Nanobody design against a Vibrio DUF3805 domain-containing protein

The starting nanobody lays its CDR3 across the target's strands, while its CDR2 reaches a neighboring helix. Every structure and binding outcome here is computed, and nothing has been measured.

Target: MSQYVHDGWSISLKNEWHSDNDENLVSFYDPQGHGVLQVSSYTKNTLVTESDLKELAREHIEAGARFKSYEQSGSQVITLAFGFDGIFWQYWYISIGSSALVVTYNCAEEDRNIEIESVKSMVSTIKAT

Starting nanobody: QVQLVESGGGLVQAGGSLRLSCAASGSISSIFAMGWYRQAPGKQRELVAVIFYTGMTLYADSVEGRSTISSDNAKNTVYLQLSSLKPEDTAVYYCNARLLSLRRESGFQDYWGQGTQVTVSS

This is the structural model for those sequences.
Amino acid sequence: MSQYVHDGWSISLKNEWHSDNDENLVSFYDPQGHGVLQVSSYTKNTLVTESDLKELAREHIEAGARFKSYEQSGSQVITLAFGFDGIFWQYWYISIGSSALVVTYNCAEEDRNIEIESVKSMVSTIKAT
Amino acid sequence: QVQLVESGGGLVQAGGSLRLSCAASGSISSIFAMGWYRQAPGKQRELVAVIFYTGMTLYADSVEGRSTISSDNAKNTVYLQLSSLKPEDTAVYYCNARLLSLRRESGFQDYWGQGTQVTVSS
């Protein structure tokens, strides 16, 4: 595992995973893998609340997507998954102070179970810096 | 692909108002968010306002209470209404759209407009 540090947050990556920073969107991927993990943030002046995160997730929840809500490293997390046009998506909305982190993994739907546990392991290490 | 065209910028006196528009065209997939960023001379580009596909909005502190972002989904257009303008609001305003990629391995795709100048005189 190696640590990637960005402005306001960090993640521990498995050794096979590379990073590509495009200003407002950071992408992580295994060159021999199946999908891409991305992290971005939206910063407001007030603290991001669980209610803010639920609002971001609202339409998927109302459409019947199963979601989980929990804390990690002092941050509130809401996660959900869905399929769209042959693409599997997993979302995590994470509060870090006044920033809402939008964390996504996507891959071909048929590949949804191949690397998701490695991705979840890396996402579980996301914390404030 | 996707093109974003901003309009509505210009010169305005302090205390005035402007409405910026951003029209998206091309091969538009599912939109995750559309928003406005700005960059003043010598400064980094900063978020002004964003509207998510759920209708949720977020505003930077510097424009909270003085701005409203809205969308017209039938026209793939987002608007930013700025009021009570101050000289420090002078900047190039850029539209951003974040779309879910139609390519299985590509994730989100960000598109940017070329920007529209807003100048607020004292």

Numbering is sequential along each chain, and residues are the nanobody's unless marked as the target's. In CDR2, F52 rests on target Y42 and L56, and M56 lies along the helix. In CDR3, L100 and F108 meet target W89. Each mutant is compared with the baseline, the best design so far.

1. What happens with F32→L, Y53→L and S101→P? Predicted affinity falls sharply. F32 in CDR1 rests on target V102 and Y53 on target E59, while S101 only grazes the target. Losing two rings or stiffening CDR3 could be responsible, but the mutant has no reliable pose to examine.

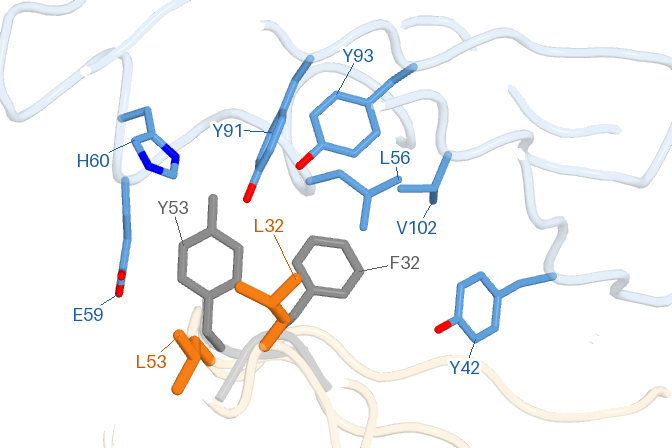
Y53→L and F32→L on the baseline pose near target E59 and V102, with old side chains gray, new ones orange and target residues blue. The close-ups each come from a single predicted structure, whose polar contacts are dashed; a bond that most other predictions lack is treated as absent in the text.

2. How do F32→L, M56→I, Y59→R and L102→F fare? They are predicted to impair binding severely, leaving the pose uncertain. Y59 and L102 make little contact, but M56 lies against target D52, E55 and L56, where branched isoleucine may fit less well than flexible methionine.

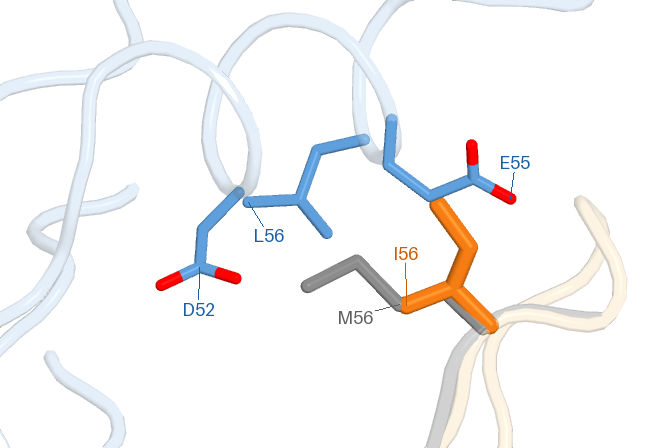
M56→I on the baseline pose beside target D52, E55 and L56.

3. What follows from F32→S, R103→Y and G107→R? Predicted affinity drops steeply, and no dependable pose emerges. Serine removes the ring on target V102, and R103 only brushes target I87 and N106. The backbone of G107 hydrogen-bonds to target N106, so arginine may crowd a close approach.

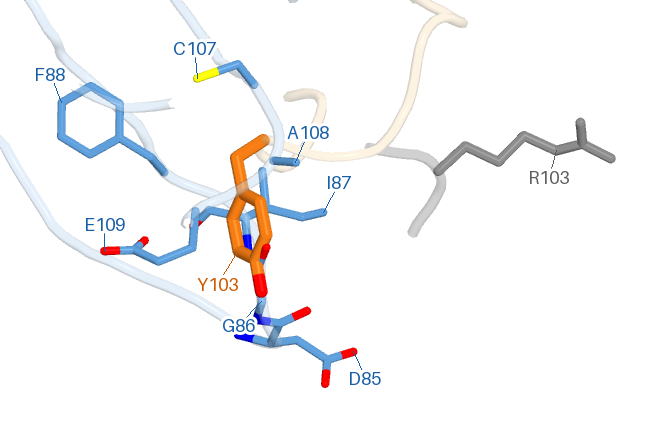
R103→Y on the baseline pose near target I87 and A108.

4. What do F52→R, Y53→F and D110→F do? The mutant is predicted to impair binding greatly and cannot be placed with confidence. Arginine puts a charge where F52 covers target Y42 and L56, a plausible cost. Y53 also loses its hydroxyl, and D110, at the edge of target L25, turns hydrophobic.

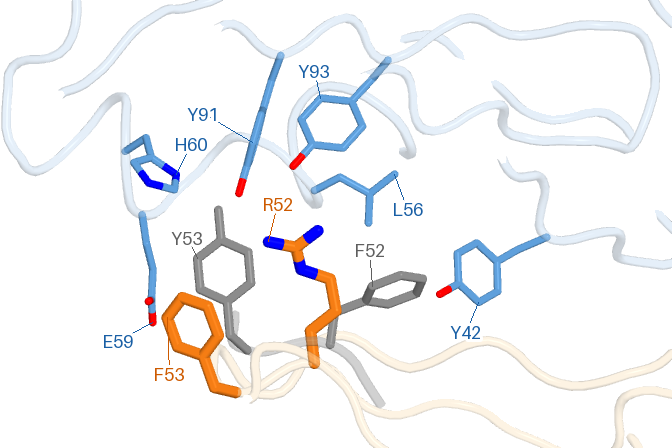
F52→R and Y53→F on the baseline pose near target Y42, L56 and E59.

5. What comes of F52→I, L58→K, L100→A and L102→I? A large fall in affinity is predicted, with no settled pose. Smaller side chains at 52 and 100 may leave gaps over target Y42 and W89, and lysine at 58 could repel target K44.

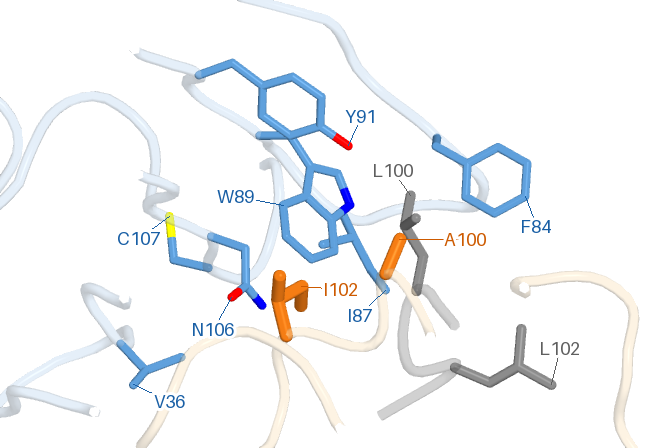
L102→I and L100→A on the baseline pose near target I87 and W89.

6. How does the design respond to L102→K, R104→P and D110→N? Predicted affinity rises, and all three replacements enter the baseline. K102 stays peripheral. P104 gives up arginine's salt bridge to target E110 but adds packing on target I87. N110 hydrogen-bonds to target D22 and N24, and Y37 and N96 now also bond to target N24. Removing a negative charge beside target D22 may help, though no replacement is tested alone.

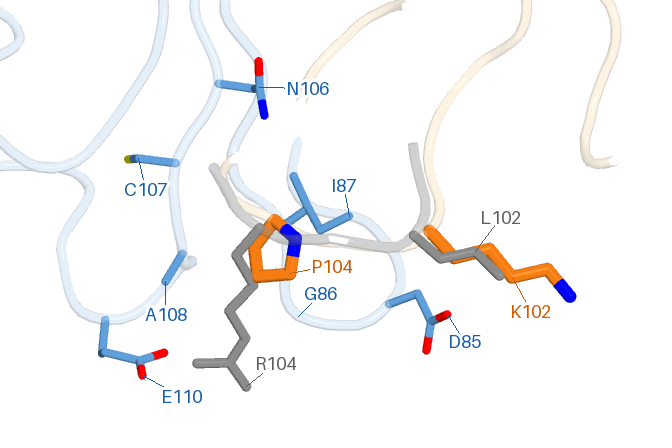
R104→P and L102→K near target I87, A108 and E110.

7. What is the effect of S106→E? It is predicted to improve binding and is carried forward. Like serine, glutamate only skims target V36, Q38 and N106, while E64 and W112 each lose a hydrogen bond to the target. The contacts do not explain the gain.

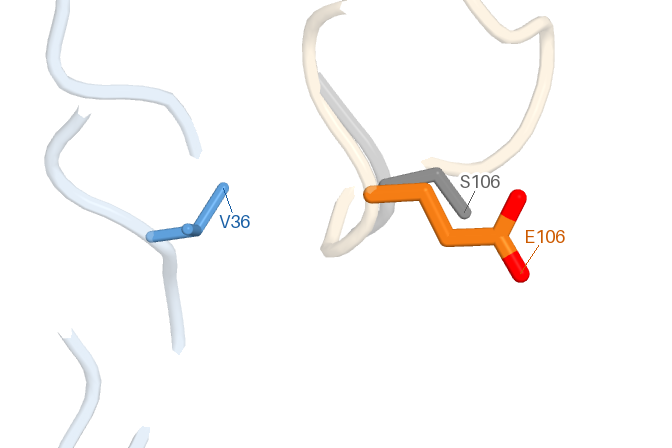
S106→E beside target V36.

8. Where do T54→N, M56→F and L100→I lead? Predicted affinity rises, making this mutant the baseline. N54 keeps the backbone bond to target R58 and adds a hydrogen bond to the backbone of target E55. F56 offers a broad ring to the helix residues that methionine touched, and I100 stays on target W89. A closer fit to the helix may contribute.

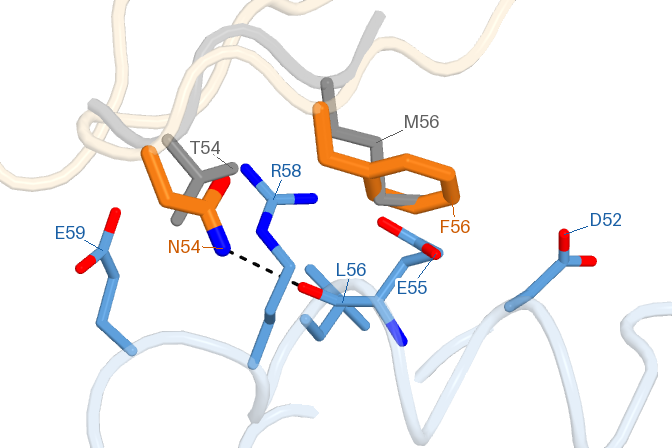
M56→F and T54→N beside target D52, E55, L56, R58 and E59.

9. What happens with Y53→H, G107→A and N110→L? They are predicted to impair binding markedly, and the pose becomes unreliable. Leucine cannot make N110's side-chain hydrogen bonds around target D22 and N24. Histidine may miss Y53's bond to target H60, and alanine adds bulk near target N106.

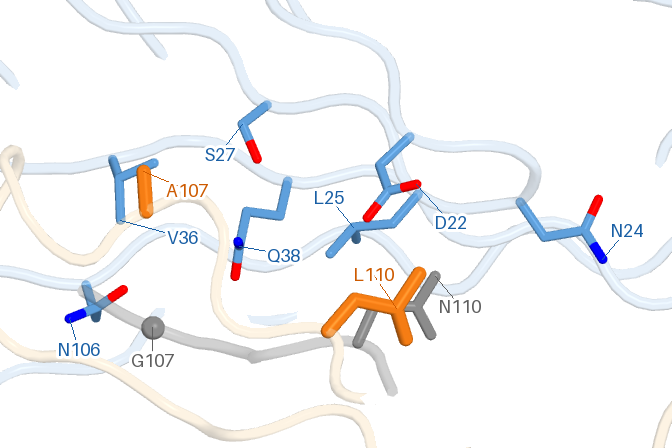
N110→L and G107→A near target D22, N24 and N106.

10. How do F32→R, L58→I, Y59→I and I100→L fare? Predicted affinity holds about level, so the baseline stays. R32 trades packing on target V102 for a salt bridge with target E59, suggesting that a ring is not essential here. I58 settles on target Y42 and K44, I59 makes a backbone bond with target N45, and L100 still meets target W89. Losses elsewhere, including R45's salt bridge to target E23, may offset the gains.

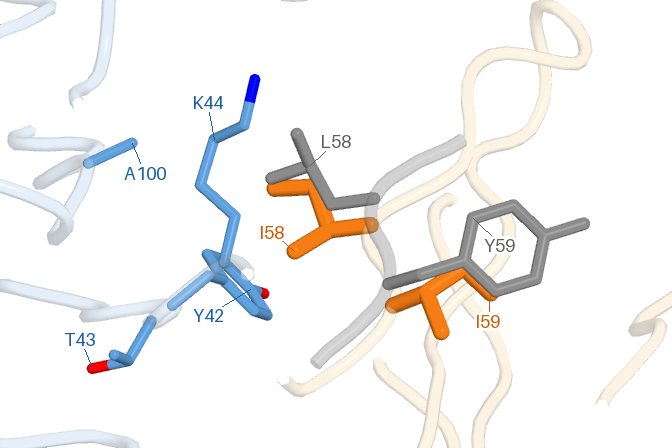
L58→I and Y59→I near target Y42 and K44.

11. What follows from V50→Y, K102→Y and N110→H? Predicted affinity falls a long way. The nanobody adopts a different pose, in which H110 bonds to target E59 instead of D22 and N24, and Y102 makes only glancing contact. Y50 has no lasting contact, perhaps being too large for valine's place on target Y42.

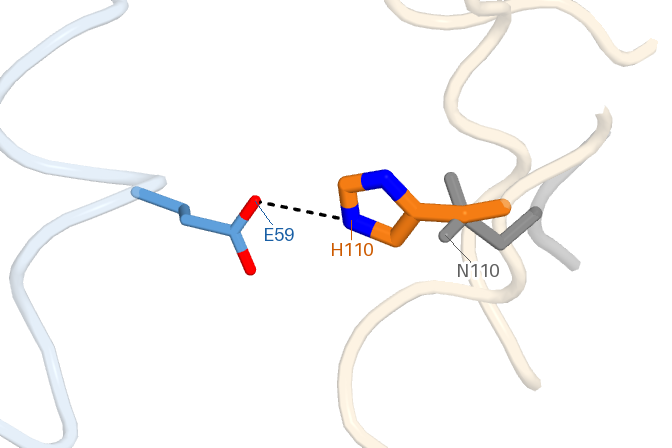
N110→H beside target E59, with the old nanobody laid onto the new pose.

12. What do F32→L, F52→Q, Y53→K and Y59→W do? Together they are predicted to impair binding heavily. Q52 leaves target Y42 and L56 and merely brushes target E59, while the other new residues find no stable contact. V50 and N54 lose contacts too, suggesting that CDR2 as a whole comes loose.

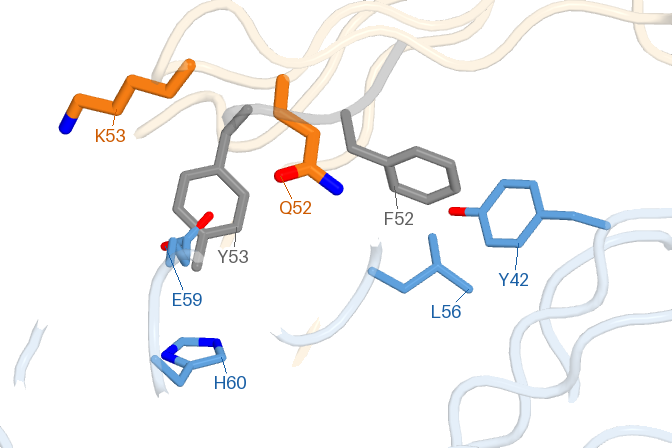
F52→Q and Y53→K near target Y42, L56, E59 and H60.

13. What comes of A33→Y, N96→Y and G107→A? Predicted affinity declines sharply, with no trustworthy pose. All three add bulk, which may not fit: A33 lies near target Y42, N96 hydrogen-bonds to target N24, and G107 sits by target N106.

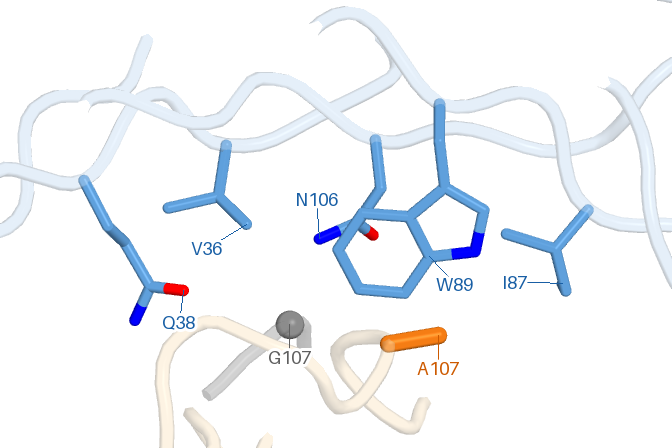
G107→A near target V36, Q38, W89 and N106.

14. How does the design respond to L58→I, R98→L, E105→G and F108→L? This set is predicted to improve binding and becomes the baseline. I58 packs on target Y42 and K44, and G105 takes over P104's backbone bond to target N106. L98 gives up hydrogen bonds to target N24, S40 and Y42. L108 touches less than phenylalanine but retains target Q38 and W89. Smaller CDR3 side chains may let other residues settle closer, since F32 gains target Y91 and F52 gains target V102.

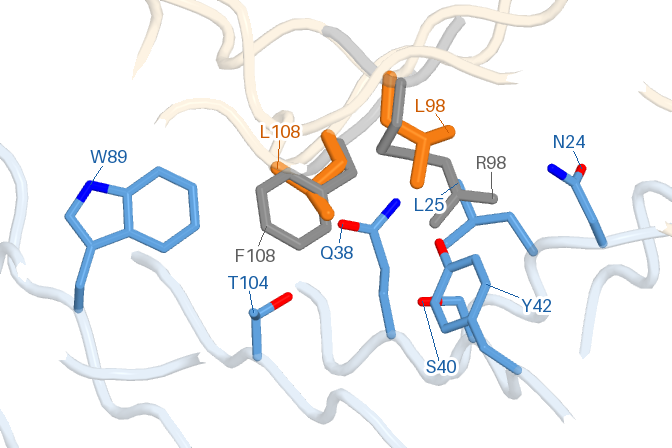
F108→L and R98→L near target Q38, S40, Y42 and W89.

15. Where do I58→N, L98→K and L108→T lead? Predicted affinity plunges, and the pose is left in doubt. Each replacement makes a hydrophobic side chain more polar, which may weaken packing on target Y42 at 58 and on target W89 at 108.

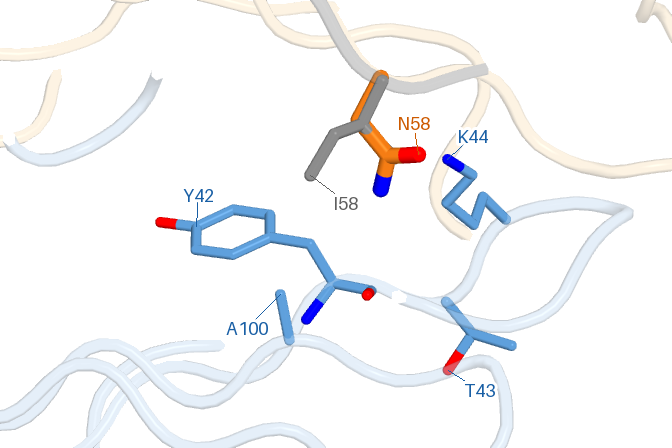
I58→N on the baseline pose near target Y42 and K44.

16. What is the effect of V50→L, F52→V, P104→F and L108→E? They are predicted to impair binding badly, yielding no convincing pose. The first two reshape the cover over target Y42, and phenylalanine may crowd target I87 and A108. Glutamate brings a charge against target W89, probably a poor match.

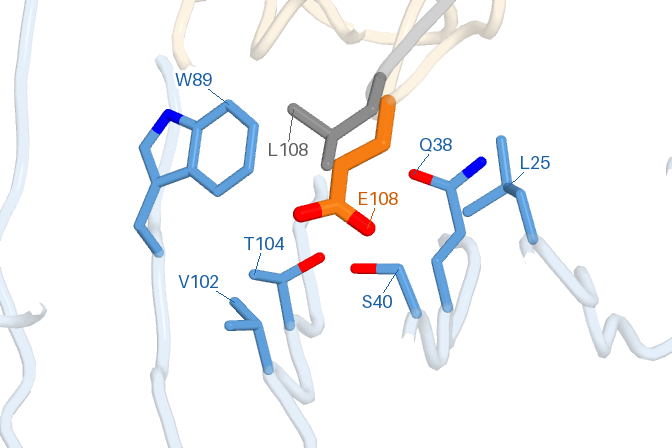
L108→E near target Q38, W89 and V102.

17. What happens with N54→T, K102→R and P104→A? Little change in affinity is predicted, and the baseline stands. T54 keeps only the backbone bond to target R58, R102 still grazes target I87, and A104 packs on target I87 and A108 as proline does. Neither asparagine's extra bonds nor proline's ring appears essential.

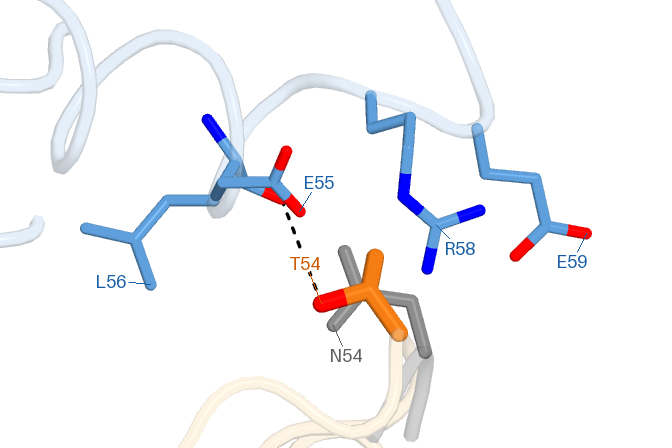
N54→T beside target E55, L56, R58 and E59.

The best design is mutant 14, which combines the replacements from mutants 6, 7, 8 and 14. Its modelled interface is confident, and its predicted affinity is far above that of the start.

Final nanobody: QVQLVESGGGLVQAGGSLRLSCAASGSISSIFAMGWYRQAPGKQRELVAVIFYNGFTIYADSVEGRSTISSDNAKNTVYLQLSSLKPEDTAVYYCNALLISKRPGEGLQNYWGQGTQVTVSS

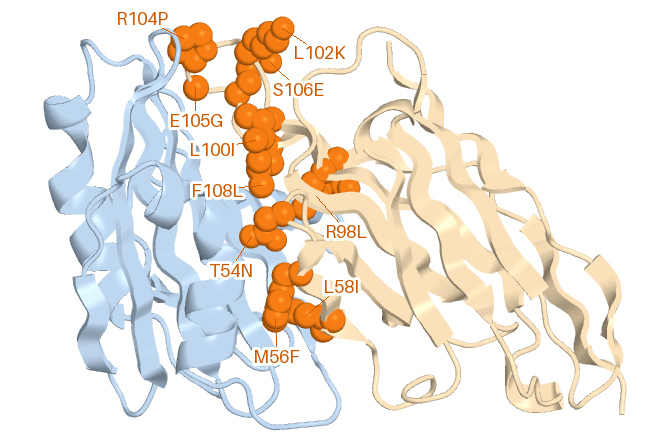
The whole final complex, with the target pale blue, the nanobody pale orange and side chains that differ from the start as orange spheres.

Because most replacements come in groups, preferences at single positions remain inferences. The predictions favor hydrophobic cover over target Y42 and L56, with valine at 50, phenylalanine at 52 and isoleucine or leucine at 58, alongside phenylalanine at 56 on the helix. They also favor leucine or isoleucine at 100 and leucine at 108 against target W89, and proline or alanine at 104 on target I87 and A108. Around target D22 and N24, they favor neutral hydrogen bonding from asparagines at 96 and 110. Glutamate at 106 is the only replacement predicted to help in isolation.

The changes to avoid are those seen only in mutants with much lower predicted affinity: replacing F52 or Y53, enlarging V50 or G107, putting polar side chains at 58 or 108, and placing hydrophobic or aromatic ones at 110.